Designing a minibinder against ribosome-binding factor A

Our target was ribosome-binding factor A from Alphaproteobacteria: MNEKKQPSNRQLKIGQQIRFLISNFFIKEDFVFENFDSKNLTVVDVVLSPDLKIAKIFVITNSFDTNKLLINELNNKSKLIQKKIALNLTSKFTPKLKFFFDNSFEYSDKINNILETINR

We started from this 81-residue minibinder: SNFFEGFSDDEIELIRFVAYRLPFIPDEGYKEKILKKVSHLPERLIDVLIEMTEENIKNLPNNVEKYKKLLSKLEKIKAAQ

The predicted pose of the binder on its target:
Amino acid sequence: MNEKKQPSNRQLKIGQQIRFLISNFFIKEDFVFENFDSKNLTVVDVVLSPDLKIAKIFVITNSFDTNKLLINELNNKSKLIQKKIALNLTSKFTPKLKFFFDNSFEYSDKINNILETINR
Amino acid sequence: SNFFEGFSDDEIELIRFVAYRLPFIPDEGYKEKILKKVSHLPERLIDVLIEMTEENIKNLPNNVEKYKKLLSKLEKIKAAQ
């Protein structure tokens, strides 16, 4: 039985570092993709697994009709991107990357519930 | 160095939503509705949202205008408290 676990300070710190690194790689076009320009991607959030072995990278774009092609290209380069992160991260290890399209815009009911709870 | 220290899981989820996601939601009516509810939050939550948004402006130059719009609204909320 798995209970929800608050992310550790190290998960959150490494996640923020990776978010800034990947965002800057995409702005500078350090990686070239066939079906989109990386400067048009936004890295919204990075969520690490508790064991720090996996980083989930959540991205958005408004220039792509199907996110499957975009996400497939990102994941096809995940090892290349991971290697560049490793050169710029001070940690002894660099997590494996998995890219996802961020569709959390539509999950506002949970946020509204949290706001109602805190405000009471 | 860790913006999230001292916050509950629900507070962390809210903070990430407002600082990371809200600037990219196109529905301005929804954004204003959320920010109205944010205006009633404890000062420590508003402070961390401001700090995170300032870090986004500093480190993420391609979306600065969206982050600056959020920062302006958060600063007005703080000033009104």

The site took in target strands around Val44 and Asp45, a helix bearing Arg19 and Phe20, and another presenting hydrophobic Ile111, Ile114, Leu115 and Ile118. The binder's first helix reached across it, assisted by its second and third. Every structure and binding effect here was computed rather than measured. Mutations always refer to the binder, and each mutant was built on the best design so far, the current lead.

We began with p.Phe7Leu and p.Leu14Ile. The binder's loop residue Phe7 made a backbone hydrogen bond to target Gln6, and first-helix Leu14 rested on target Ile114 and Leu115. Predicted binding was essentially unchanged, so we kept the starting design. The new leucine only grazed Gln6, while the isoleucine added target Ile111, perhaps an even trade.

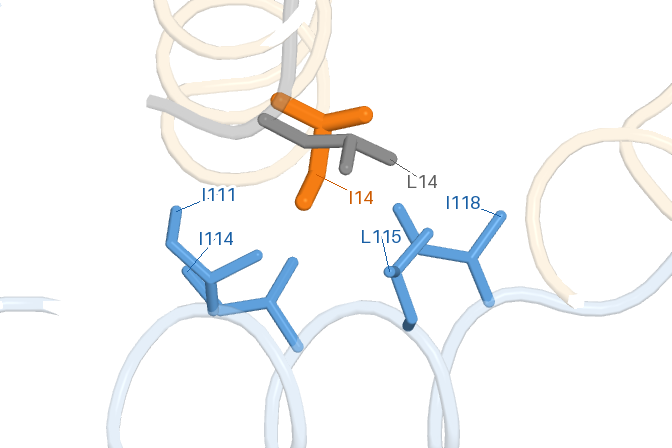
Here is p.Leu14Ile beside target Ile111, Ile114 and Leu115, with the old side chain gray, the new one orange and target residues blue. Throughout, dashed lines are the polar contacts of just the one model drawn; the text follows the consensus of the predictions, so the two can differ.

In the third helix, p.Leu45Gln and p.Asn56Arg replaced a leucine touching target Ile118 and an asparagine hydrogen-bonded to target Arg19. The pair was predicted to weaken binding greatly. The glutamine made no lasting contact, and the arginine, despite bonding to the backbone of target Val44, brought positive charge next to Arg19. Repulsion and lost hydrophobic packing were both plausible causes.

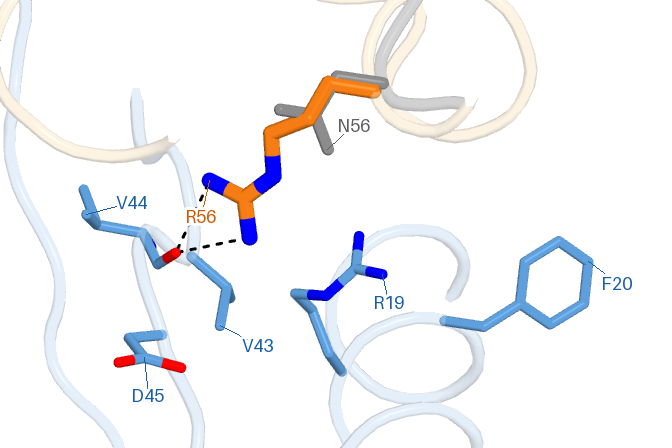
This is p.Asn56Arg near target Arg19, Phe20 and Val44.

Next, p.Ile12Ala and p.Phe24Val shortened first-helix side chains, the former lying against target Gln6 and the latter against target Thr42 and Ile60. Expected affinity stayed about level, and neither mutation was kept. The alanine brushed target Leu12, and the valine still reached Ile60, which may have preserved enough hydrophobic contact.

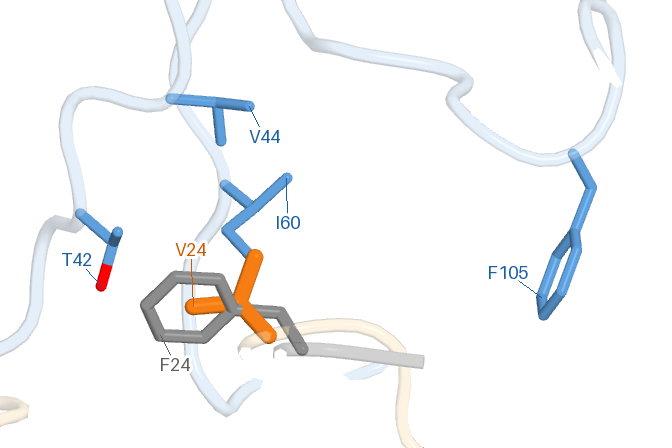
Target Thr42, Val44 and Ile60 appear around p.Phe24Val.

Another mutant combined p.Phe4Glu, p.Ser8Lys, p.Phe17Tyr and p.Lys37Glu. The first three positions had touched target Leu12, Gln6 (faintly) and Ile111, respectively. The second-helix lysine had met target Leu115, hydrogen-bonded to Asn112 and Asn119, and paired with Glu116. Predicted binding hardly moved, leaving the current lead in place. Positions 4 and 8 disengaged, the tyrosine retained Ile111, and binder Glu37 kept only Leu115. New contacts elsewhere may have compensated.

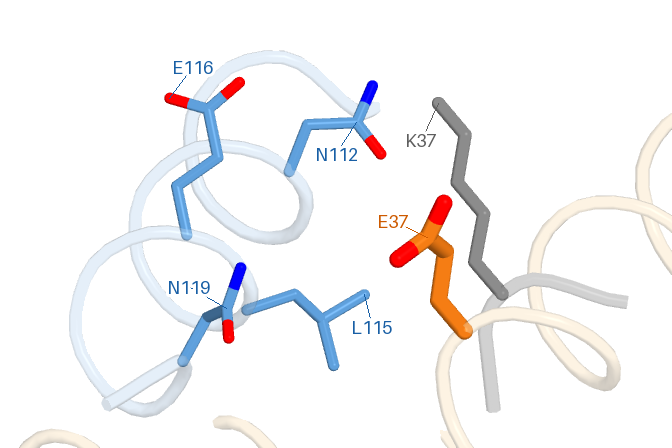
We see p.Lys37Glu with target Asn112, Leu115, Glu116 and Asn119.

Then came p.Asp9Ser and p.Asn59Tyr. The first-helix aspartate lay against target Gln6, while the third-helix asparagine touched target Phe20 and made a backbone hydrogen bond to Asn24. This mutant was predicted to strengthen binding and became the current lead. The serine added a hydrogen bond to the backbone of target Lys5, and the tyrosine kept Phe20 but lost Asn24. The new bond or aromatic packing could have helped, though the two were never separated.

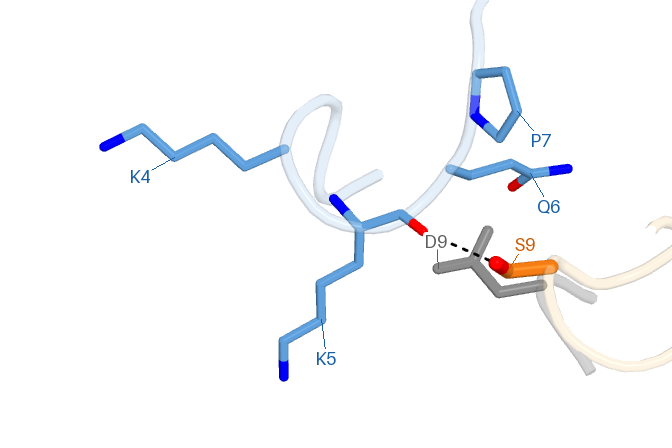
This view places p.Asp9Ser beside target Lys4, Lys5 and Gln6.

Onto that design went p.Phe7Lys, p.Lys36Glu, p.Glu55Thr and p.Asn56Asp. Binder Phe7 had its backbone bond to target Gln6, and binder Lys36 had no stable partner. In the third helix, the glutamate touched target Phe20 and the asparagine bonded to target Arg19. The combination was expected to enhance affinity, and all four were carried forward. Positions 7 and 55 kept their contacts, position 36 stayed free, and the aspartate formed a salt bridge with Arg19. Charge complementarity was a likely contributor, consistent with the earlier arginine mutant, but was not isolated.

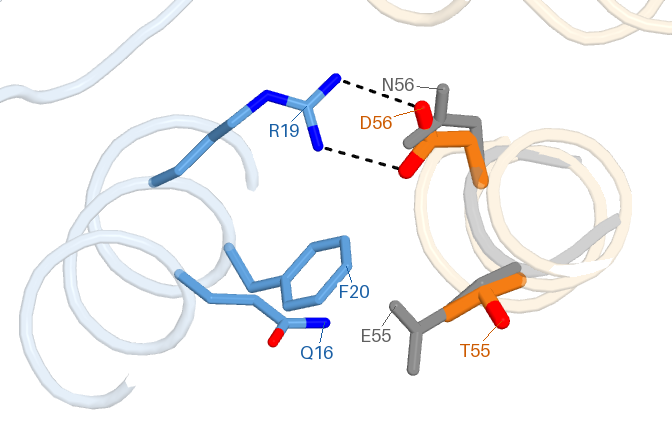
Both p.Asn56Asp and p.Glu55Thr appear with target Gln16, Arg19 and Phe20.

The following mutant carried p.Phe3Tyr, p.Glu11Gln, p.Arg21Lys and p.Phe24Ser. The first two positions skimmed target Gln16 and Ile118. The first-helix arginine touched target Val44 and paired with Asp102, and binder Phe24 covered target Thr42 and Ile60. These mutations were predicted to diminish binding sharply. The glancing contacts and salt bridge survived, but the serine scarcely reached the strands. Lost hydrophobic cover, which valine had partly supplied, was one possible cause.

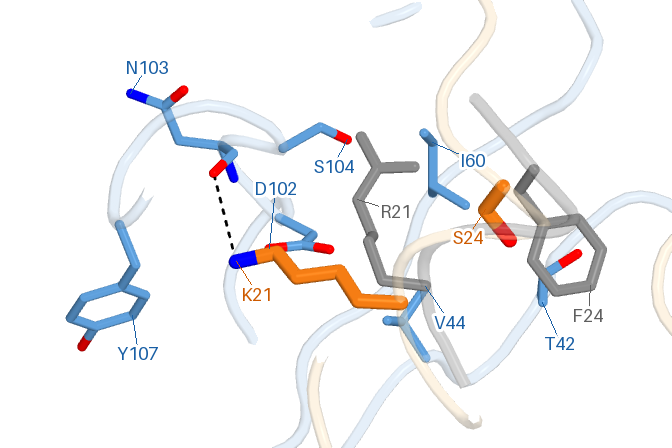
Here are p.Arg21Lys and p.Phe24Ser with target Thr42, Val44, Ile60 and Asp102.

We turned to p.Ser9Ala, p.Ile12Val, p.Phe24His and p.Asp56Glu. In the current lead, these positions contacted target Gln6, Leu12, the Thr42 and Ile60 patch, and Arg19, respectively. A large reduction in affinity was expected. Each replacement nevertheless kept its partners, and the histidine added target Val44, but binder Tyr20 lost target Asp45 and binder Tyr59 lost target Phe20. A more polar ring or a longer acid may have disturbed neighbouring packing.

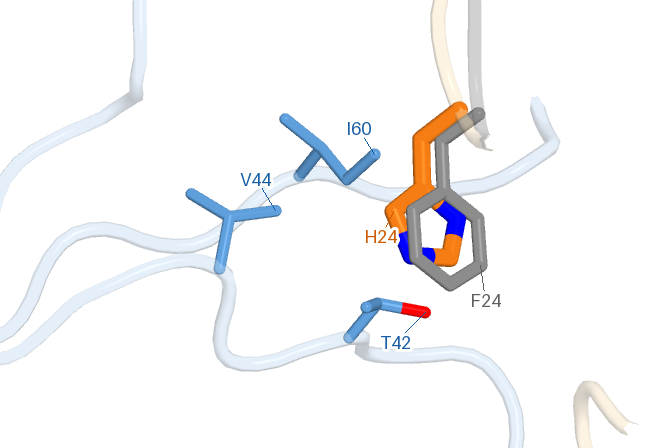
Target Thr42, Val44 and Ile60 frame p.Phe24His.

With p.Glu13Gln, p.Phe17Leu, p.Tyr20Phe and p.Asn62Asp, the first helix and a loop changed together. The glutamate had paired with target Lys110, the phenylalanine had touched target Tyr107 and Ile111, the tyrosine target Arg19, Val44 and Asp45, and the asparagine target Ile27. Binding was predicted to weaken drastically. No reliable bound arrangement emerged, so the new contacts were unknown. Altering several central residues at once may have been too disruptive.

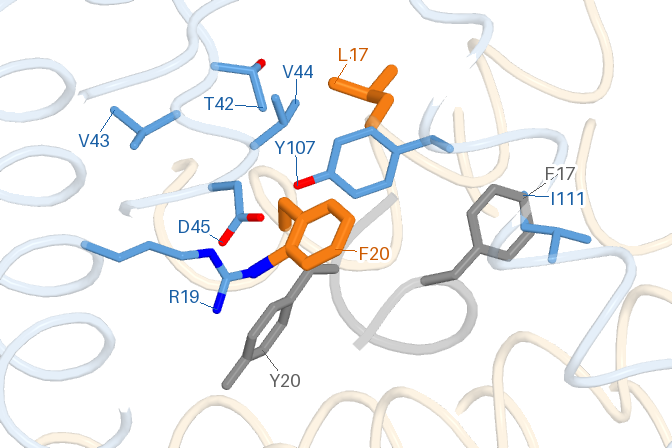
This shows p.Tyr20Phe and p.Phe17Leu with target Arg19, Val44, Asp45, Tyr107 and Ile111.

The pair p.Glu13Leu and p.Phe24Tyr changed the glutamate beside target Lys110 and Ile114 and the ring over target Thr42 and Ile60. It was expected to reduce affinity. Both replacements kept their packing, and the leucine added target Tyr107, but the salt bridge to Lys110 vanished. That loss, or the tyrosine's extra hydroxyl, might explain the result.

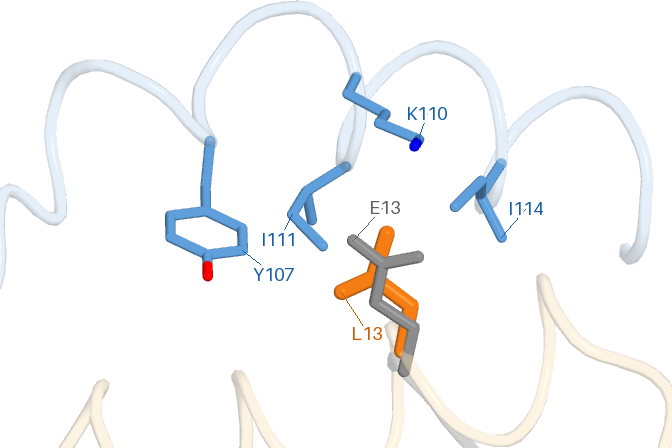
Here p.Glu13Leu sits beside target Tyr107, Lys110 and Ile114.

Next were p.Ser1Asn, p.Glu11Asp, p.Phe17Met and p.Phe24Tyr. The first two positions grazed target Gln16 and Ile118, while one phenylalanine met target Tyr107 and Ile111 and the other target Thr42 and Ile60. The set was predicted to diminish binding severely. The binder could not be placed with confidence, leaving no contacts to interpret. As with leucine earlier, losing the ring at position 17 was a suspect.

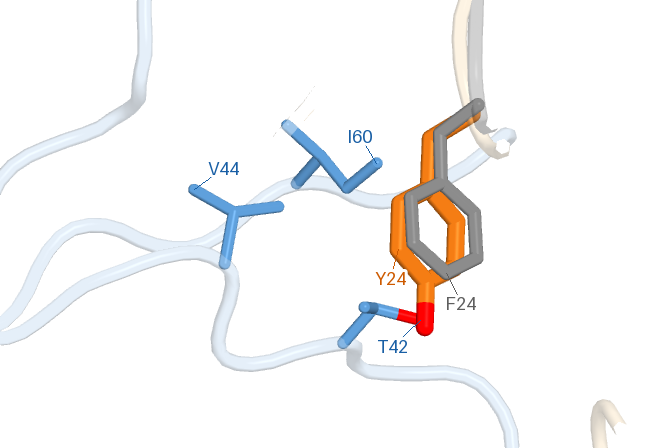
Laid onto the current lead's pose, p.Phe24Tyr appears with target Thr42, Val44 and Ile60.

In p.Phe24Leu and p.Lys37Gln, the ring over target Thr42 and Ile60 changed alongside the lysine contacting target Asn112, Leu115 and Asn119. The prediction was weaker binding. The leucine added target Val44, while the glutamine lost the Asn112 hydrogen bond. Since earlier mutants had shed that bond or that ring without a predicted penalty, the contacts gave no clear explanation.

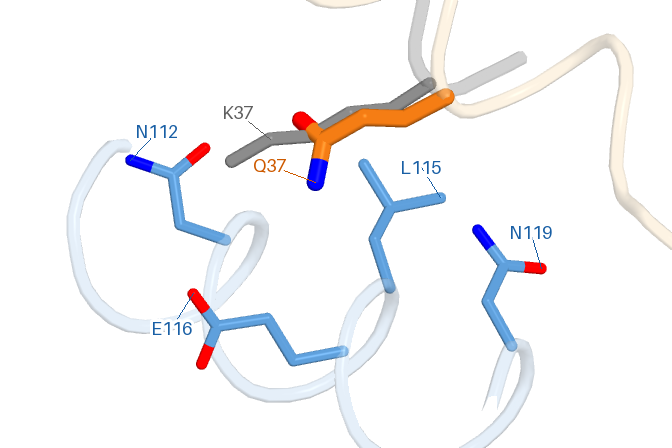
Target Asn112, Leu115 and Asn119 are drawn around p.Lys37Gln.

Another pair, p.Tyr20His and p.Leu41Val, replaced the tyrosine spanning target Arg19, Val44 and Asp45 and a loop leucine on target Leu115 and Ile118. Together they were predicted to diminish binding. The histidine hydrogen-bonded to Arg19 but left the strand, and the valine reached only Ile118. Both smaller side chains probably covered less target surface.

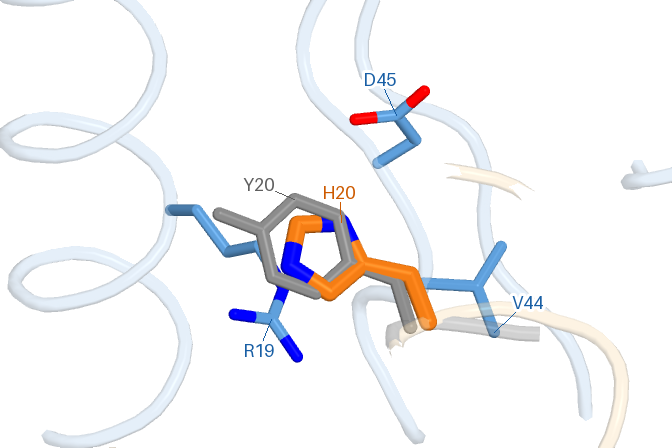
We see p.Tyr20His beside target Arg19, Val44 and Asp45.

Then p.Ser9Pro and p.Tyr20Phe altered the serine at target Gln6 and the same tyrosine over target Arg19, Val44 and Asp45. This was expected to reduce affinity. The proline added target Lys4 and the phenylalanine kept the tyrosine's partners, so packing did not explain it. Either lost hydroxyl, or proline's rigidity, may have mattered.

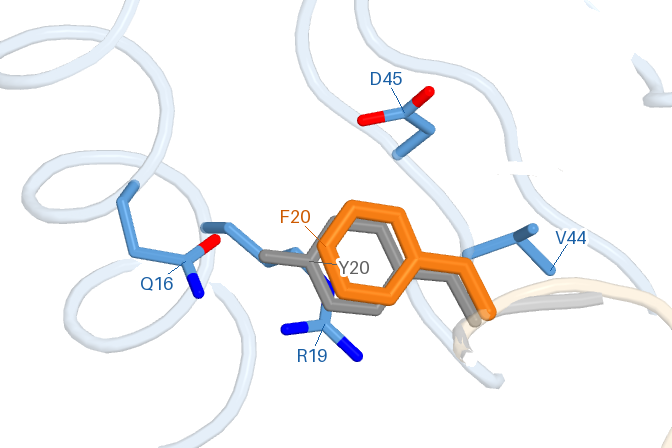
This is p.Tyr20Phe with target Gln16, Arg19, Val44 and Asp45.

A further mutant joined p.Phe3Pro, p.Ser9Ala, p.Asn63His and p.Lys73Glu. Loop positions 3 and 63 brushed target Gln16 and Thr42, the serine touched target Gln6, and the fourth-helix lysine had no regular partner. Binding was predicted to weaken. The histidine hydrogen-bonded to Thr42, the alanine kept Gln6, and the proline and glutamate made no sustained contact. No clear cause stood out, although serine had again been replaced at position 9.

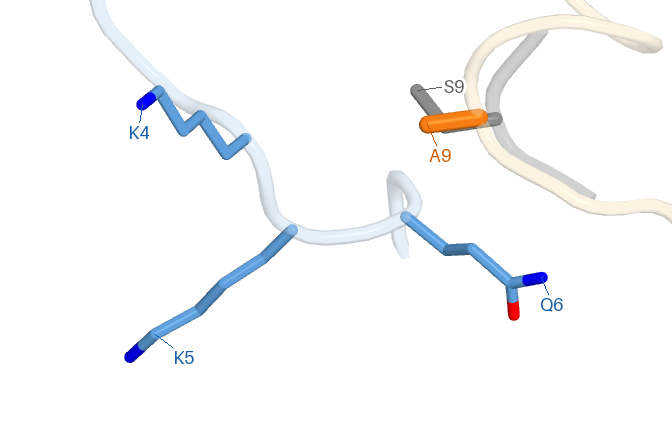
Target Lys4, Lys5 and Gln6 appear beside p.Ser9Ala.

We also examined p.Phe3Tyr and p.Glu11Lys, at positions lightly touching target Gln16 and Ile118. They were expected to reduce affinity greatly. Neither new residue held a contact, and the binder shifted, losing interactions from its Lys7, Ile12 and Leu14. Reversing a charge near a lysine-rich target might have contributed, though the tyrosine could not be excluded.

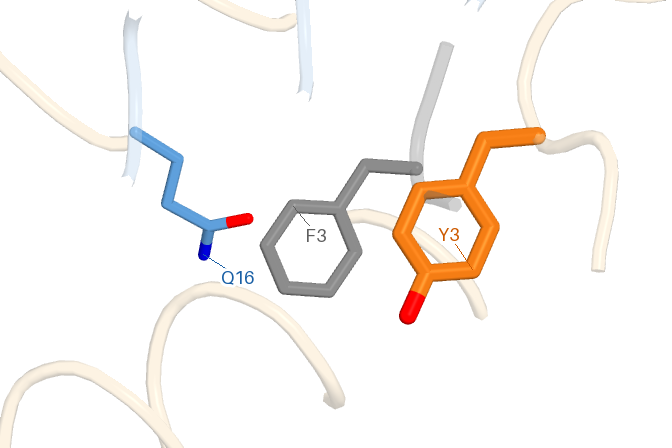
Here p.Phe3Tyr is shown with target Gln16.

The best design overall carried p.Phe7Lys, p.Asp9Ser, p.Lys36Glu, p.Glu55Thr, p.Asn56Asp and p.Asn59Tyr. It had a confidently modelled interface and was predicted to bind far more strongly than the start.

Its sequence was: SNFFEGKSSDEIELIRFVAYRLPFIPDEGYKEKILEKVSHLPERLIDVLIEMTETDIKYLPNNVEKYKKLLSKLEKIKAAQ

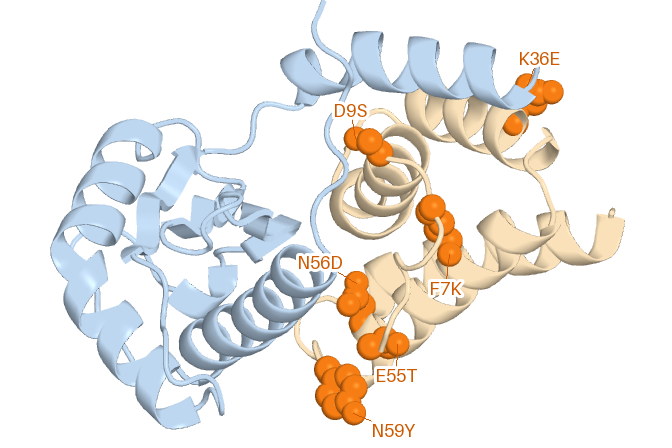
The whole complex shows the target in pale blue and the binder in pale orange, with side chains that differ from the start as orange spheres.

So what did this target want? The predictions favored a first helix with Phe17 on target Tyr107 and Ile111, Tyr20 across target Arg19, Val44 and Asp45, and Phe24 on target Thr42 and Ile60. Around these rings they favored complementary charges, with binder Glu13, Arg16, Arg21 and Asp56 facing target Lys110, Asp45, Asp102 and Arg19, respectively. Hydrophobic binder Leu14, Ile34 and Leu41 gathered around target Leu115, small polar Ser9 sat by target Gln6, and aromatic Tyr59 met target Phe20.

The predictions argued against positive charge at binder positions 11 and 56, losing the ring at 17, replacing Ser9 or Tyr20, and polar groups at 24, where even leucine appeared in a poorer mutant. Because every mutant combined mutations, these preferences remained inferences about individual positions.